Student: An arginine in one of the target's loops is ringed by acidic side chains from the binder. The target is a nitroreductase family protein from Paenibacillaceae, possibly just one domain, and the binder is a 64-residue minibinder.

Target sequence: MNHRSIRKFKDEKLAPFQIETIVPAAQMASSSRFMQAYSIIGLTNPALKRELREITKTPYIEENGHLFIFCADLKRFTVMGNEQEQRDMRTMLESSTVYQTAVIDASLAAQNAVLAAESLGLGAVIMGSVNKDIRRLDQMLALPEYVVPLFGIAVGVPDQQPEIKPRLPSTRPAARITATPAGHGVTSTCSN

Starting design: GIEELIEKMDELADEIEENPDDEDLREEVYEYFKKGKKLFKKNPDNSDLGFYLFIFLLFFIRFR

Computed backbone of the complex, before any changes:
Amino acid sequence: MNHRSIRKFKDEKLAPFQIETIVPAAQMASSSRFMQAYSIIGLTNPALKRELREITKTPYIEENGHLFIFCADLKRFTVMGNEQEQRDMRTMLESSTVYQTAVIDASLAAQNAVLAAESLGLGAVIMGSVNKDIRRLDQMLALPEYVVPLFGIAVGVPDQQPEIKPRLPSTRPAARITATPAGHGVTSTCSN
Amino acid sequence: GIEELIEKMDELADEIEENPDDEDLREEVYEYFKKGKKLFKKNPDNSDLGFYLFIFLLFFIRFR
């Protein structure tokens, strides 16, 4: 498998079965203790995608077959249990390394999502640029406390010839697929 | 001390993940959760202890 980022996509939205293949594949990524400390949001609202394009100056954030936003999500833990357990949970989360684990787990899930998209013949690209105005992104997605956007993945039918990028020390094409063993689970897609 | 407690909690986290319905193990996890909470009051910035307390609390909520 040759990993090449695709940043230009045909005007064709992903079919539901493609999303339903990619998301579970992401969710099968290794995760510490099955915490499921991330959320995958499908951003479909055209006005929000256009605004994010203007903020990031990144055309393929709008012009894609589907856009995923990956978030660290500790909110799901803060609403579990009774009132005392919720107070204890907030204290433990605020003093722990769980956020770092959430970032790692989300990143492993993202790589699995990319591989799944590519196995379907789709192109994909991971985008850190969604964080150029994180305060605005937080507002646009109405993210609650304890949910933090990390990066996006644009997926779609390729509309470009892939470019092979040099990597050191690897000359290619061995993108080492490191499926870190861990289970994980996840939450929801967001559409507006 | 606190490092030894954290090491034991790590071992228990692995064991309970593999055997979540083992009642003796659940009791031991609960005892170490209580011990850890007392030490956490004295060491509230110990991020490793916070992590394992979170793991144990999550376990009890999910599997009660």
């Amino acid at each position: 498998m040759n990993h090449r980022s695709i940043r230009k996509f045909k005007d064709e939205k992903l079919a539901p079965f493609q999303i339903e293949t990619i998301v579970p594949a992401a969710q099968m990524a290794s995760s510490s203790r099955f915490m499921q400390a991330y959320s995958i949001i499908g951003l479909t609202n055209p006005a929000l995608k256009r605004e994010l394009r203007e903020i990031t100056k990144t055309p393929y954030i709008e012009e894609n077959g589907h856009l995923f936003i990956f978030c660290a999500d500790l909110k799901r833990f803060t609403v579990m249990g009774n009132e005392q357990e919720q107070r204890d949970m907030r204290t433990m989360l605020e003093s722990s390394t769980v956020y770092q684990t959430a970032v790692i787990d989300a990143s492993l899930a993202a790589q699995n999502a990319v591989l799944a998209a590519e196995s379907l013949g789709l192109g994909a690209v991971i985008m850190g640029s969604v964080n150029k105005d994180i305060r605005r992104l937080d507002q646009m997605l109405a993210l609650p406390e304890y949910v933090v956007p990390l990066f996006g993945i644009a997926v779609g039918v390729p509309d470009q010839q892939p470019e092979i990028k040099p990597r050191l020390p690897s000359t290619r094409p061995a993108a080492r697929i490191t499926a870190t063993p861990a289970g994980h689970g996840v939450t929801s897609t967001c559409s507006n | 001390g606190i490092e030894e407690l954290i090491e034991k909690m790590d071992e228990l986290a692995d064991e309970i993940e593999e055997n979540p319905d083992d009642e003796d193990l659940r009791e031991e996890v609960y005892e170490y959760f209580k011990k850890g909470k007392k030490l956490f009051k004295k060491n509230p910035d110990n991020s490793d202890l916070g992590f394992y307390l979170f793991i144990f609390l999550l376990f009890f909520i999910r599997f009660r």

How do they fit together?

Tutor: That arginine is the target's R33, which forms salt bridges with D10 and D14 in binder helix 1. Binder helices 2 and 3 lie against a largely hydrophobic patch bordered by the target's E85 and D88. All the structures here are computed models, and the binding outcomes are predictions from them, not measurements.

Student: Binder F54, in helix 3, rests against the target's M35, F77, M89, L93 and V98. Does the F54->Q variant lose predicted affinity?

Tutor: Yes, affinity is predicted to fall. Glutamine touches only the target's M92 and L93. A smaller, polar side chain probably leaves this greasy pocket poorly filled.

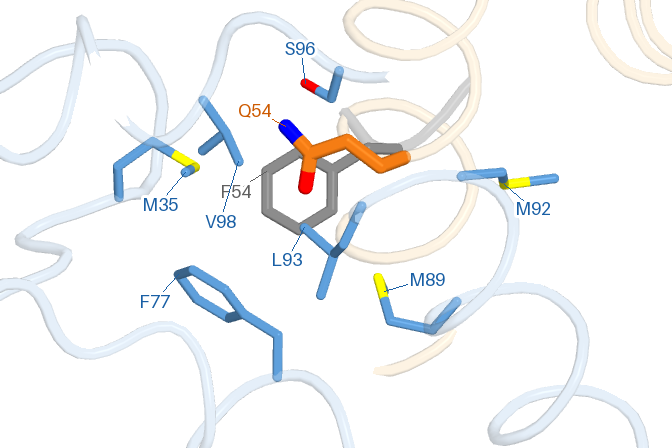
F54->Q beside target M35, F77, M89, L93 and V98, with the old side chain gray, the new one orange and target residues blue. The close-ups each come from a single predicted structure, whose polar contacts are dashed; the text goes by what most predictions agree on, which may be fewer bonds.

Student: Binder L58 contacts the target's F77 and M80. How should L58->P rank against the best design so far, still the starting one?

Tutor: Far below it in predicted binding. The model finds no convincing placement for this variant. Proline lacks the backbone NH needed for helical hydrogen bonding, so it likely distorts helix 3.

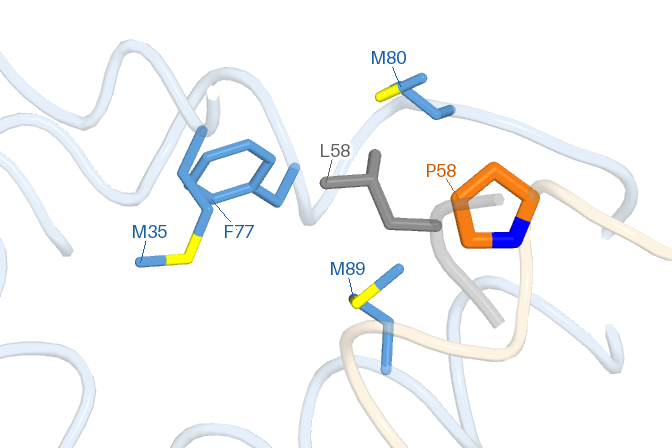
L58->P, laid onto the earlier design's pose, with target M35, F77, M80 and M89.

Student: Take the same leucine and substitute L58->W. I claim the variant and the best design so far bind about equally. True or false?

Tutor: True, as predicted. Tryptophan keeps the target's F77 and M80 and reaches M89, while binder R62 loses M80. There seems to be room for a larger hydrophobe, but no net benefit, so leucine stays.

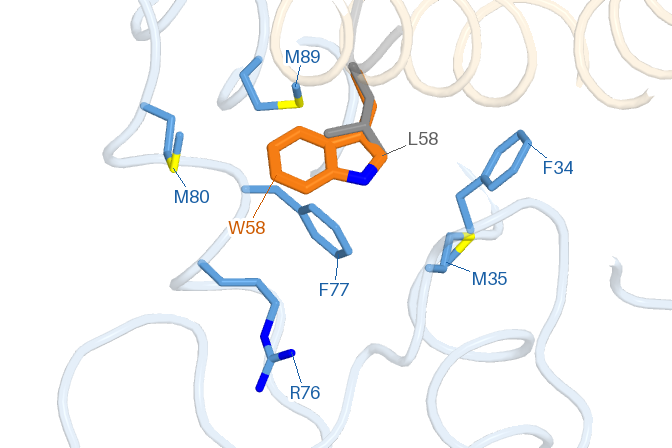
L58->W with target F34, F77, M80 and M89.

Student: Binder E17 lies against the target's R33 and F34, and binder I61 against M80, G81 and E85. What is the expected outcome of E17->F with I61->E?

Tutor: Binding is likely much impaired, and no reliable pose emerges. The pair removes an acid near the target's R33 and adds one near E85. Either could hurt, and this variant cannot separate them.

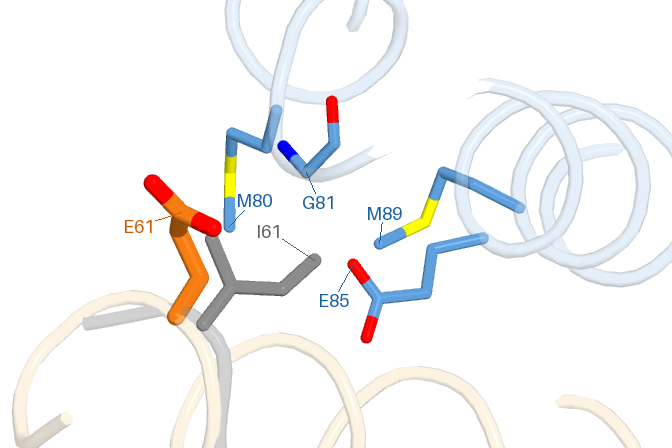
I61->E with target M80, G81, E85 and M89.

Student: Binder A13, in helix 1, touches the target's R33. Does A13->V cost any predicted affinity?

Tutor: No, affinity is expected to hold. Valine still touches R33, and binder I55, L58 and F59 pick up the target's F34. A slightly larger side chain apparently fits without helping, so alanine is kept.

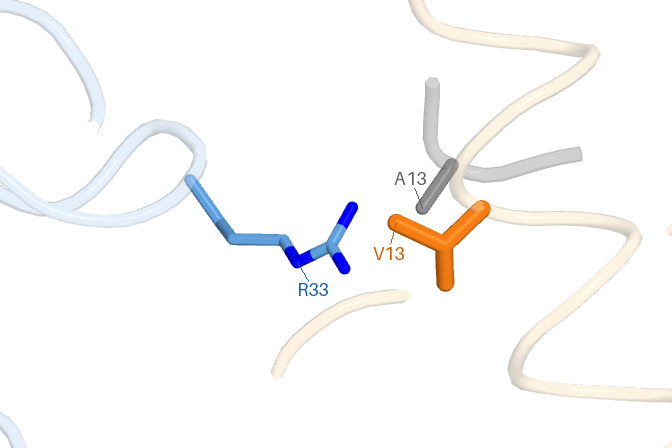
A13->V with target R33.

Student: Binder I61 sits by the target's M80, G81 and E85. Binder R62 hydrogen-bonds to the target's F34 backbone and touches M80, though it is near the like-charged R76. Where does I61->E with R62->L rank?

Tutor: Below the best design so far, by prediction. Binder E61 touches M80 and hydrogen-bonds to the G81 backbone, but lies close to the target's E85, and binder R64 loses its salt bridge to that residue. Binder L62 contacts F34 and M80 without arginine's hydrogen bond. Repulsion plausibly contributes, since both variants containing E61 suffer, but neither isolates it.

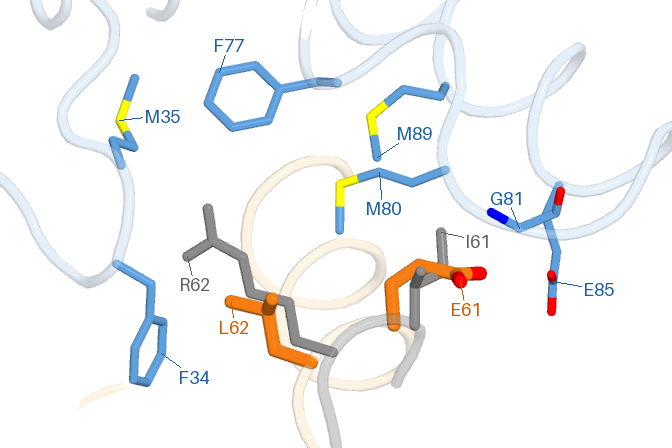
I61->E and R62->L with target F34, M80, G81 and E85.

Student: Binder G50 only grazes the target's M92 and S95, and binder F51 contacts V98. Suppose G50->K with F51->Y leaves binding about the same. True or false?

Tutor: False; the variant is predicted to bind better and becomes the best design so far. K50 lies along the target's M92 and S95 and hydrogen-bonds to the E94 backbone. Y51 contacts T97, V98 and T101 and hydrogen-bonds to R33. Binder S47 also gains a bond to the target's S96 backbone. Lysine may fill space that glycine leaves empty, while tyrosine adds a polar anchor to an aromatic ring. The credit belongs to the pair, and both carry forward.

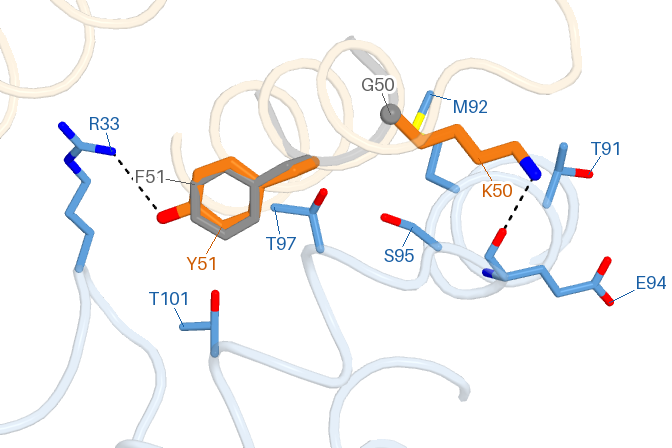
G50->K and F51->Y with target R33, M92, E94, S95, T97 and T101.

Student: Binder K42, in helix 2, has no lasting contact with the target. What should we expect from K42->D?

Tutor: Likely comparable binding. Aspartate makes no lasting contact either, so the charge reversal is probably too distant to matter. Binder F59 gains the target's F34, binder S47 loses its bond to the S96 backbone, and the substitution is not kept.

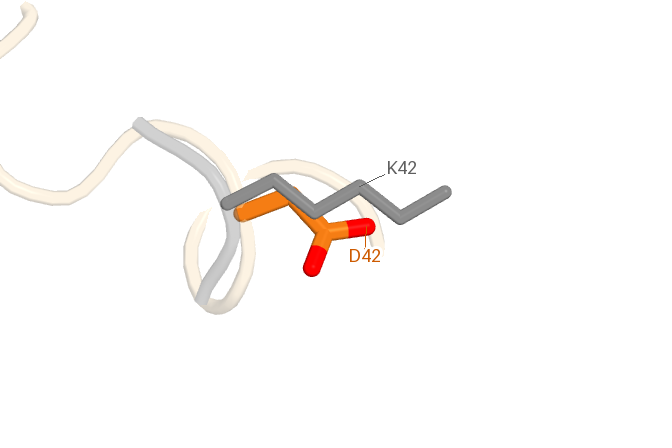
K42->D, with no target residue close enough to be drawn.

Student: Binder E7, in helix 1, also lacks a steady partner on the target. Is predicted affinity lost with E7->F?

Tutor: No, it is preserved in the model. The ring finds no steady partner, and a hydrophobe presumably offers little without a surface to cover. E7 remains.

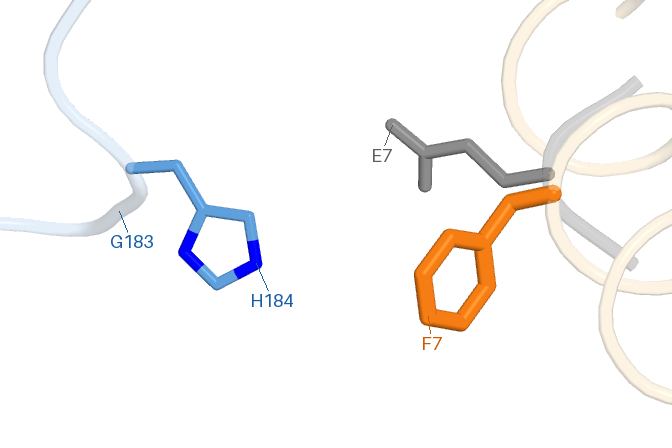
E7->F with target G183 and H184.

Student: Binder A13 touches the target's R33, while binder F59 has no consistent contact. How does A13->S with F59->W rank?

Tutor: Its predicted binding falls below the best design so far. Serine still touches R33 and tryptophan stays off the interface, but binder K50 loses its bond to the target's E94 backbone. The contacts at the substituted positions don't explain the drop. Serine's weaker helix preference or tryptophan's bulk might disturb the fold.

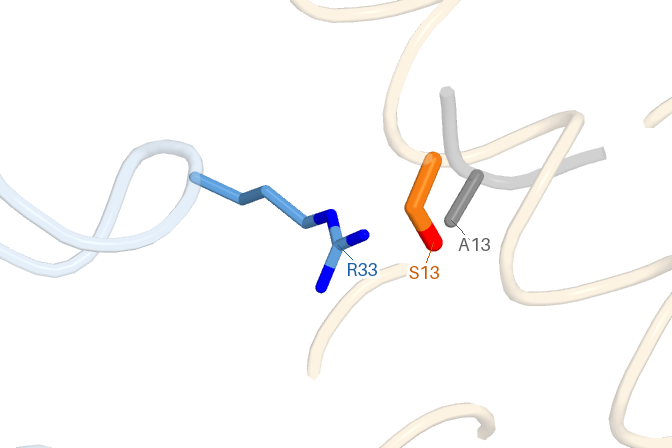
A13->S with target R33.

Student: Binder D48 hydrogen-bonds to the target's T97. True or false: D48->Q binds about as well as the best design so far?

Tutor: True, according to the prediction. Glutamine only brushes T97, but binder S47 gains hydrogen bonds to the target's S95 and T97, which may compensate. With no gain, D48 is retained.

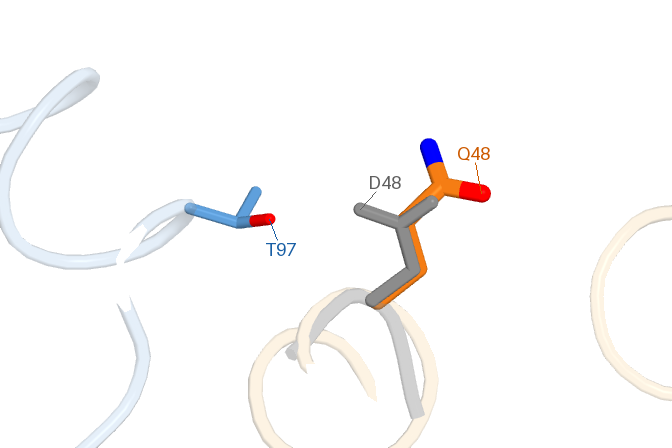
D48->Q with target T97.

Student: Binder F40, in helix 2, rests on the target's T91. What is the expected result of F40->L?

Tutor: Binding is likely improved, making this the best design so far, with L40 joining K50 and Y51. Leucine hardly reaches T91, so the contacts don't account for the gain. Perhaps a smaller side chain at this edge lets the helices settle more comfortably.

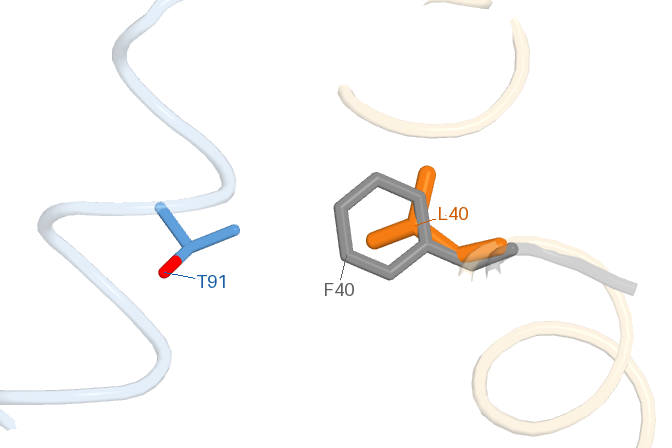
F40->L with target T91.

Student: Return to binder F54, in the pocket formed by the target's M35, F77, M89, L93 and V98. Does F54->M lose predicted affinity?

Tutor: No, the prediction is about the same. Methionine keeps M35, M89 and V98, while binder L58 trades the target's F34 for M89. Set beside glutamine, this suggests the pocket needs a sizeable hydrophobe, though not necessarily a ring. F54 stays.

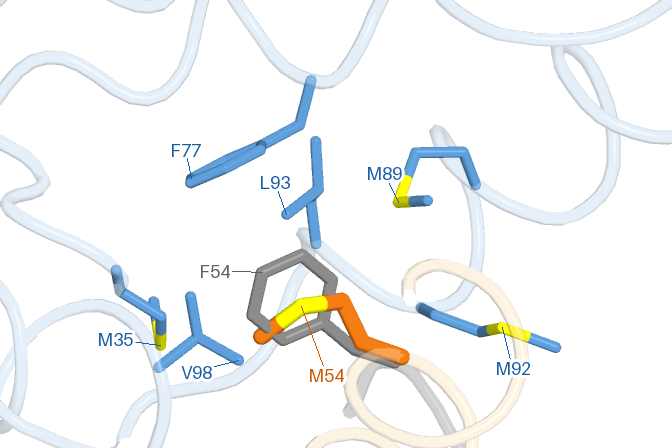
F54->M with target M35, F77, M89, L93 and V98.

Student: Binder L57 lies against the target's E85, D88, M89 and M92. Where would L57->D rank?

Tutor: Far below the best design so far in predicted binding. Aspartate retains only the methionines, and binder I61 loses the target's G81. Burying a negative charge against methionines, with two target acids nearby, probably brings both a desolvation cost and repulsion.

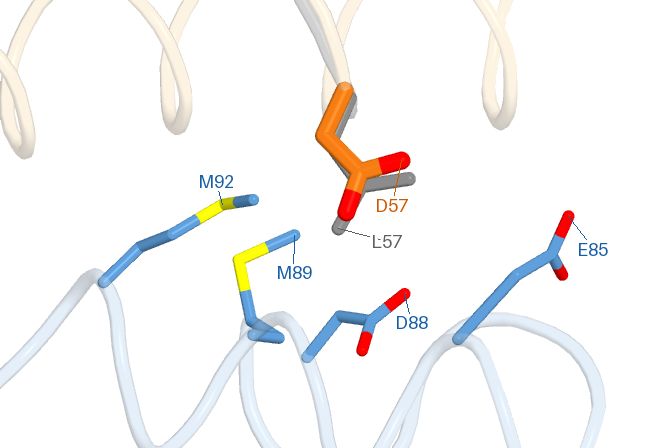
L57->D with target E85, D88, M89 and M92.

Student: Binder K35, in helix 2, makes no persistent target contact. My claim is that K35->I leaves binding about equal. Is that true?

Tutor: Yes, the two are predicted to bind about equally. Isoleucine is likewise out of contact, which probably explains the indifference, and it is not adopted.

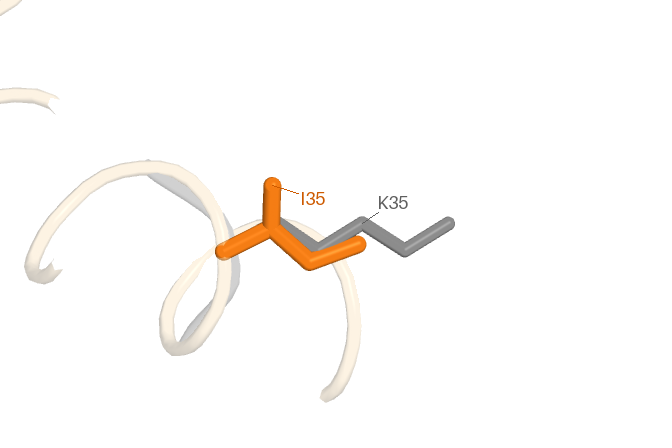
K35->I, with no target residue near enough to be drawn.

Student: Binder F54 occupies its hydrophobic pocket, whereas binder F56 has no regular target contact. What is expected from F54->M with F56->M?

Tutor: Binding is likely comparable. M54 touches the target's M35, M89 and L93, and M56 stays off the interface. Binder L57 loses the target's M92, and binder L58 and F63 lose F34, at no evident cost. Keeping both positions hydrophobic may be enough. Neither substitution carries forward.

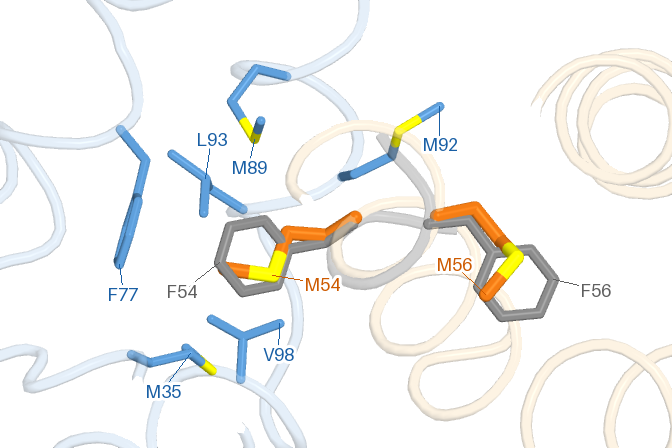
F54->M and F56->M with target M35, F77, M89, L93 and V98.

Student: Binder K37 forms a salt bridge with the target's D88 and touches M92, which binder L53 also contacts. Does K37->E with L53->I lose affinity?

Tutor: Yes, a loss is predicted. E37 puts a negative charge beside D88, while I53 still touches M92. Around the target's M92, binder F33 and L57 lose contact and L40 and F54 gain it. Binder K50 swaps its backbone bond with the target's E94 for a salt bridge. Turning attraction to D88 into repulsion is the likeliest cause, although isoleucine's share is unknown.

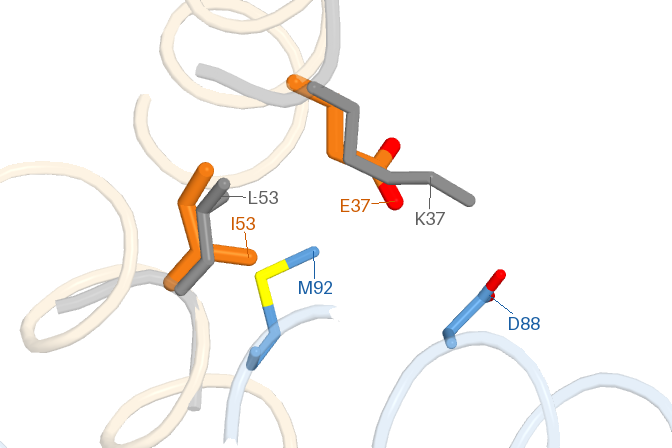
K37->E and L53->I with target D88 and M92.

Student: Binder F54 sits in its pocket, and binder L58 now contacts the target's F34, F77 and M80. How should F54->M with L58->I rank?

Tutor: Level with the best design so far in predicted binding. M54 touches the target's M35, L93 and V98, and I58 keeps F77 and M80. Binder I16 replaces E17 against the target's F34. The patch seems to accept different hydrophobic shapes, but without a gain neither substitution is kept.

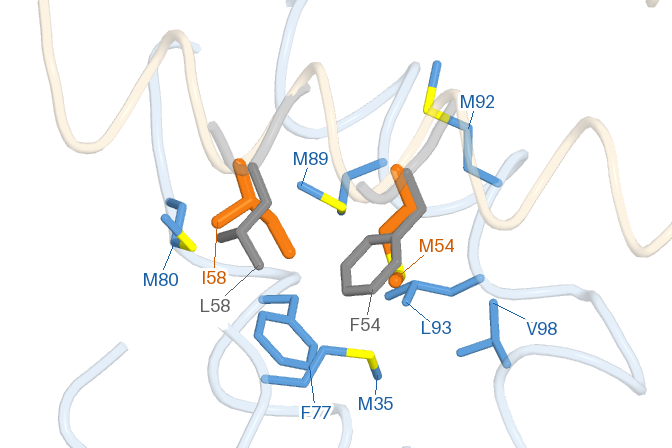
F54->M and L58->I with target M35, F77, M80, M89, L93 and V98.

Student: Which design is best overall?

Tutor: The one carrying F40->L, G50->K and F51->Y. It is predicted to bind far better than the starting design, and its modelled interface is confident.

Final design: GIEELIEKMDELADEIEENPDDEDLREEVYEYFKKGKKLLKKNPDNSDLKYYLFIFLLFFIRFR

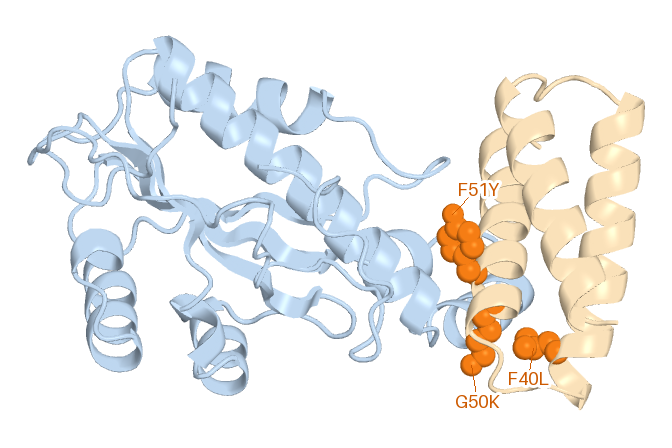
The whole final complex, with the target pale blue, the binder pale orange and side chains that differ from the start as orange spheres.

Student: So what does this target want from a binder?

Tutor: The predictions favor an intact helix 3 presenting hydrophobes at binder positions 54, 57, 58 and 61 to the patch around the target's M35, F77, M80, M89 and M92. Phenylalanine or methionine suits 54 and leucine suits 57. Position 58 accepts leucine, tryptophan or, alongside M54, isoleucine.

At the rim, they favor binder K50 and Y51 together, reaching the target's E94 backbone and R33, and leucine over phenylalanine at binder position 40. The best model also pairs opposite charges: binder D10 and D14 with the target's R33, binder K37 with D88, and binder R64 with E85.

They disfavor proline at binder position 58, glutamine at 54 and acids facing the target's E85 and D88. That last warning is clearest at binder position 57, since the acids at 37 and 61 come only with other substitutions. The substitutions at binder positions 7, 35 and 42, away from the interface, offer no predicted benefit.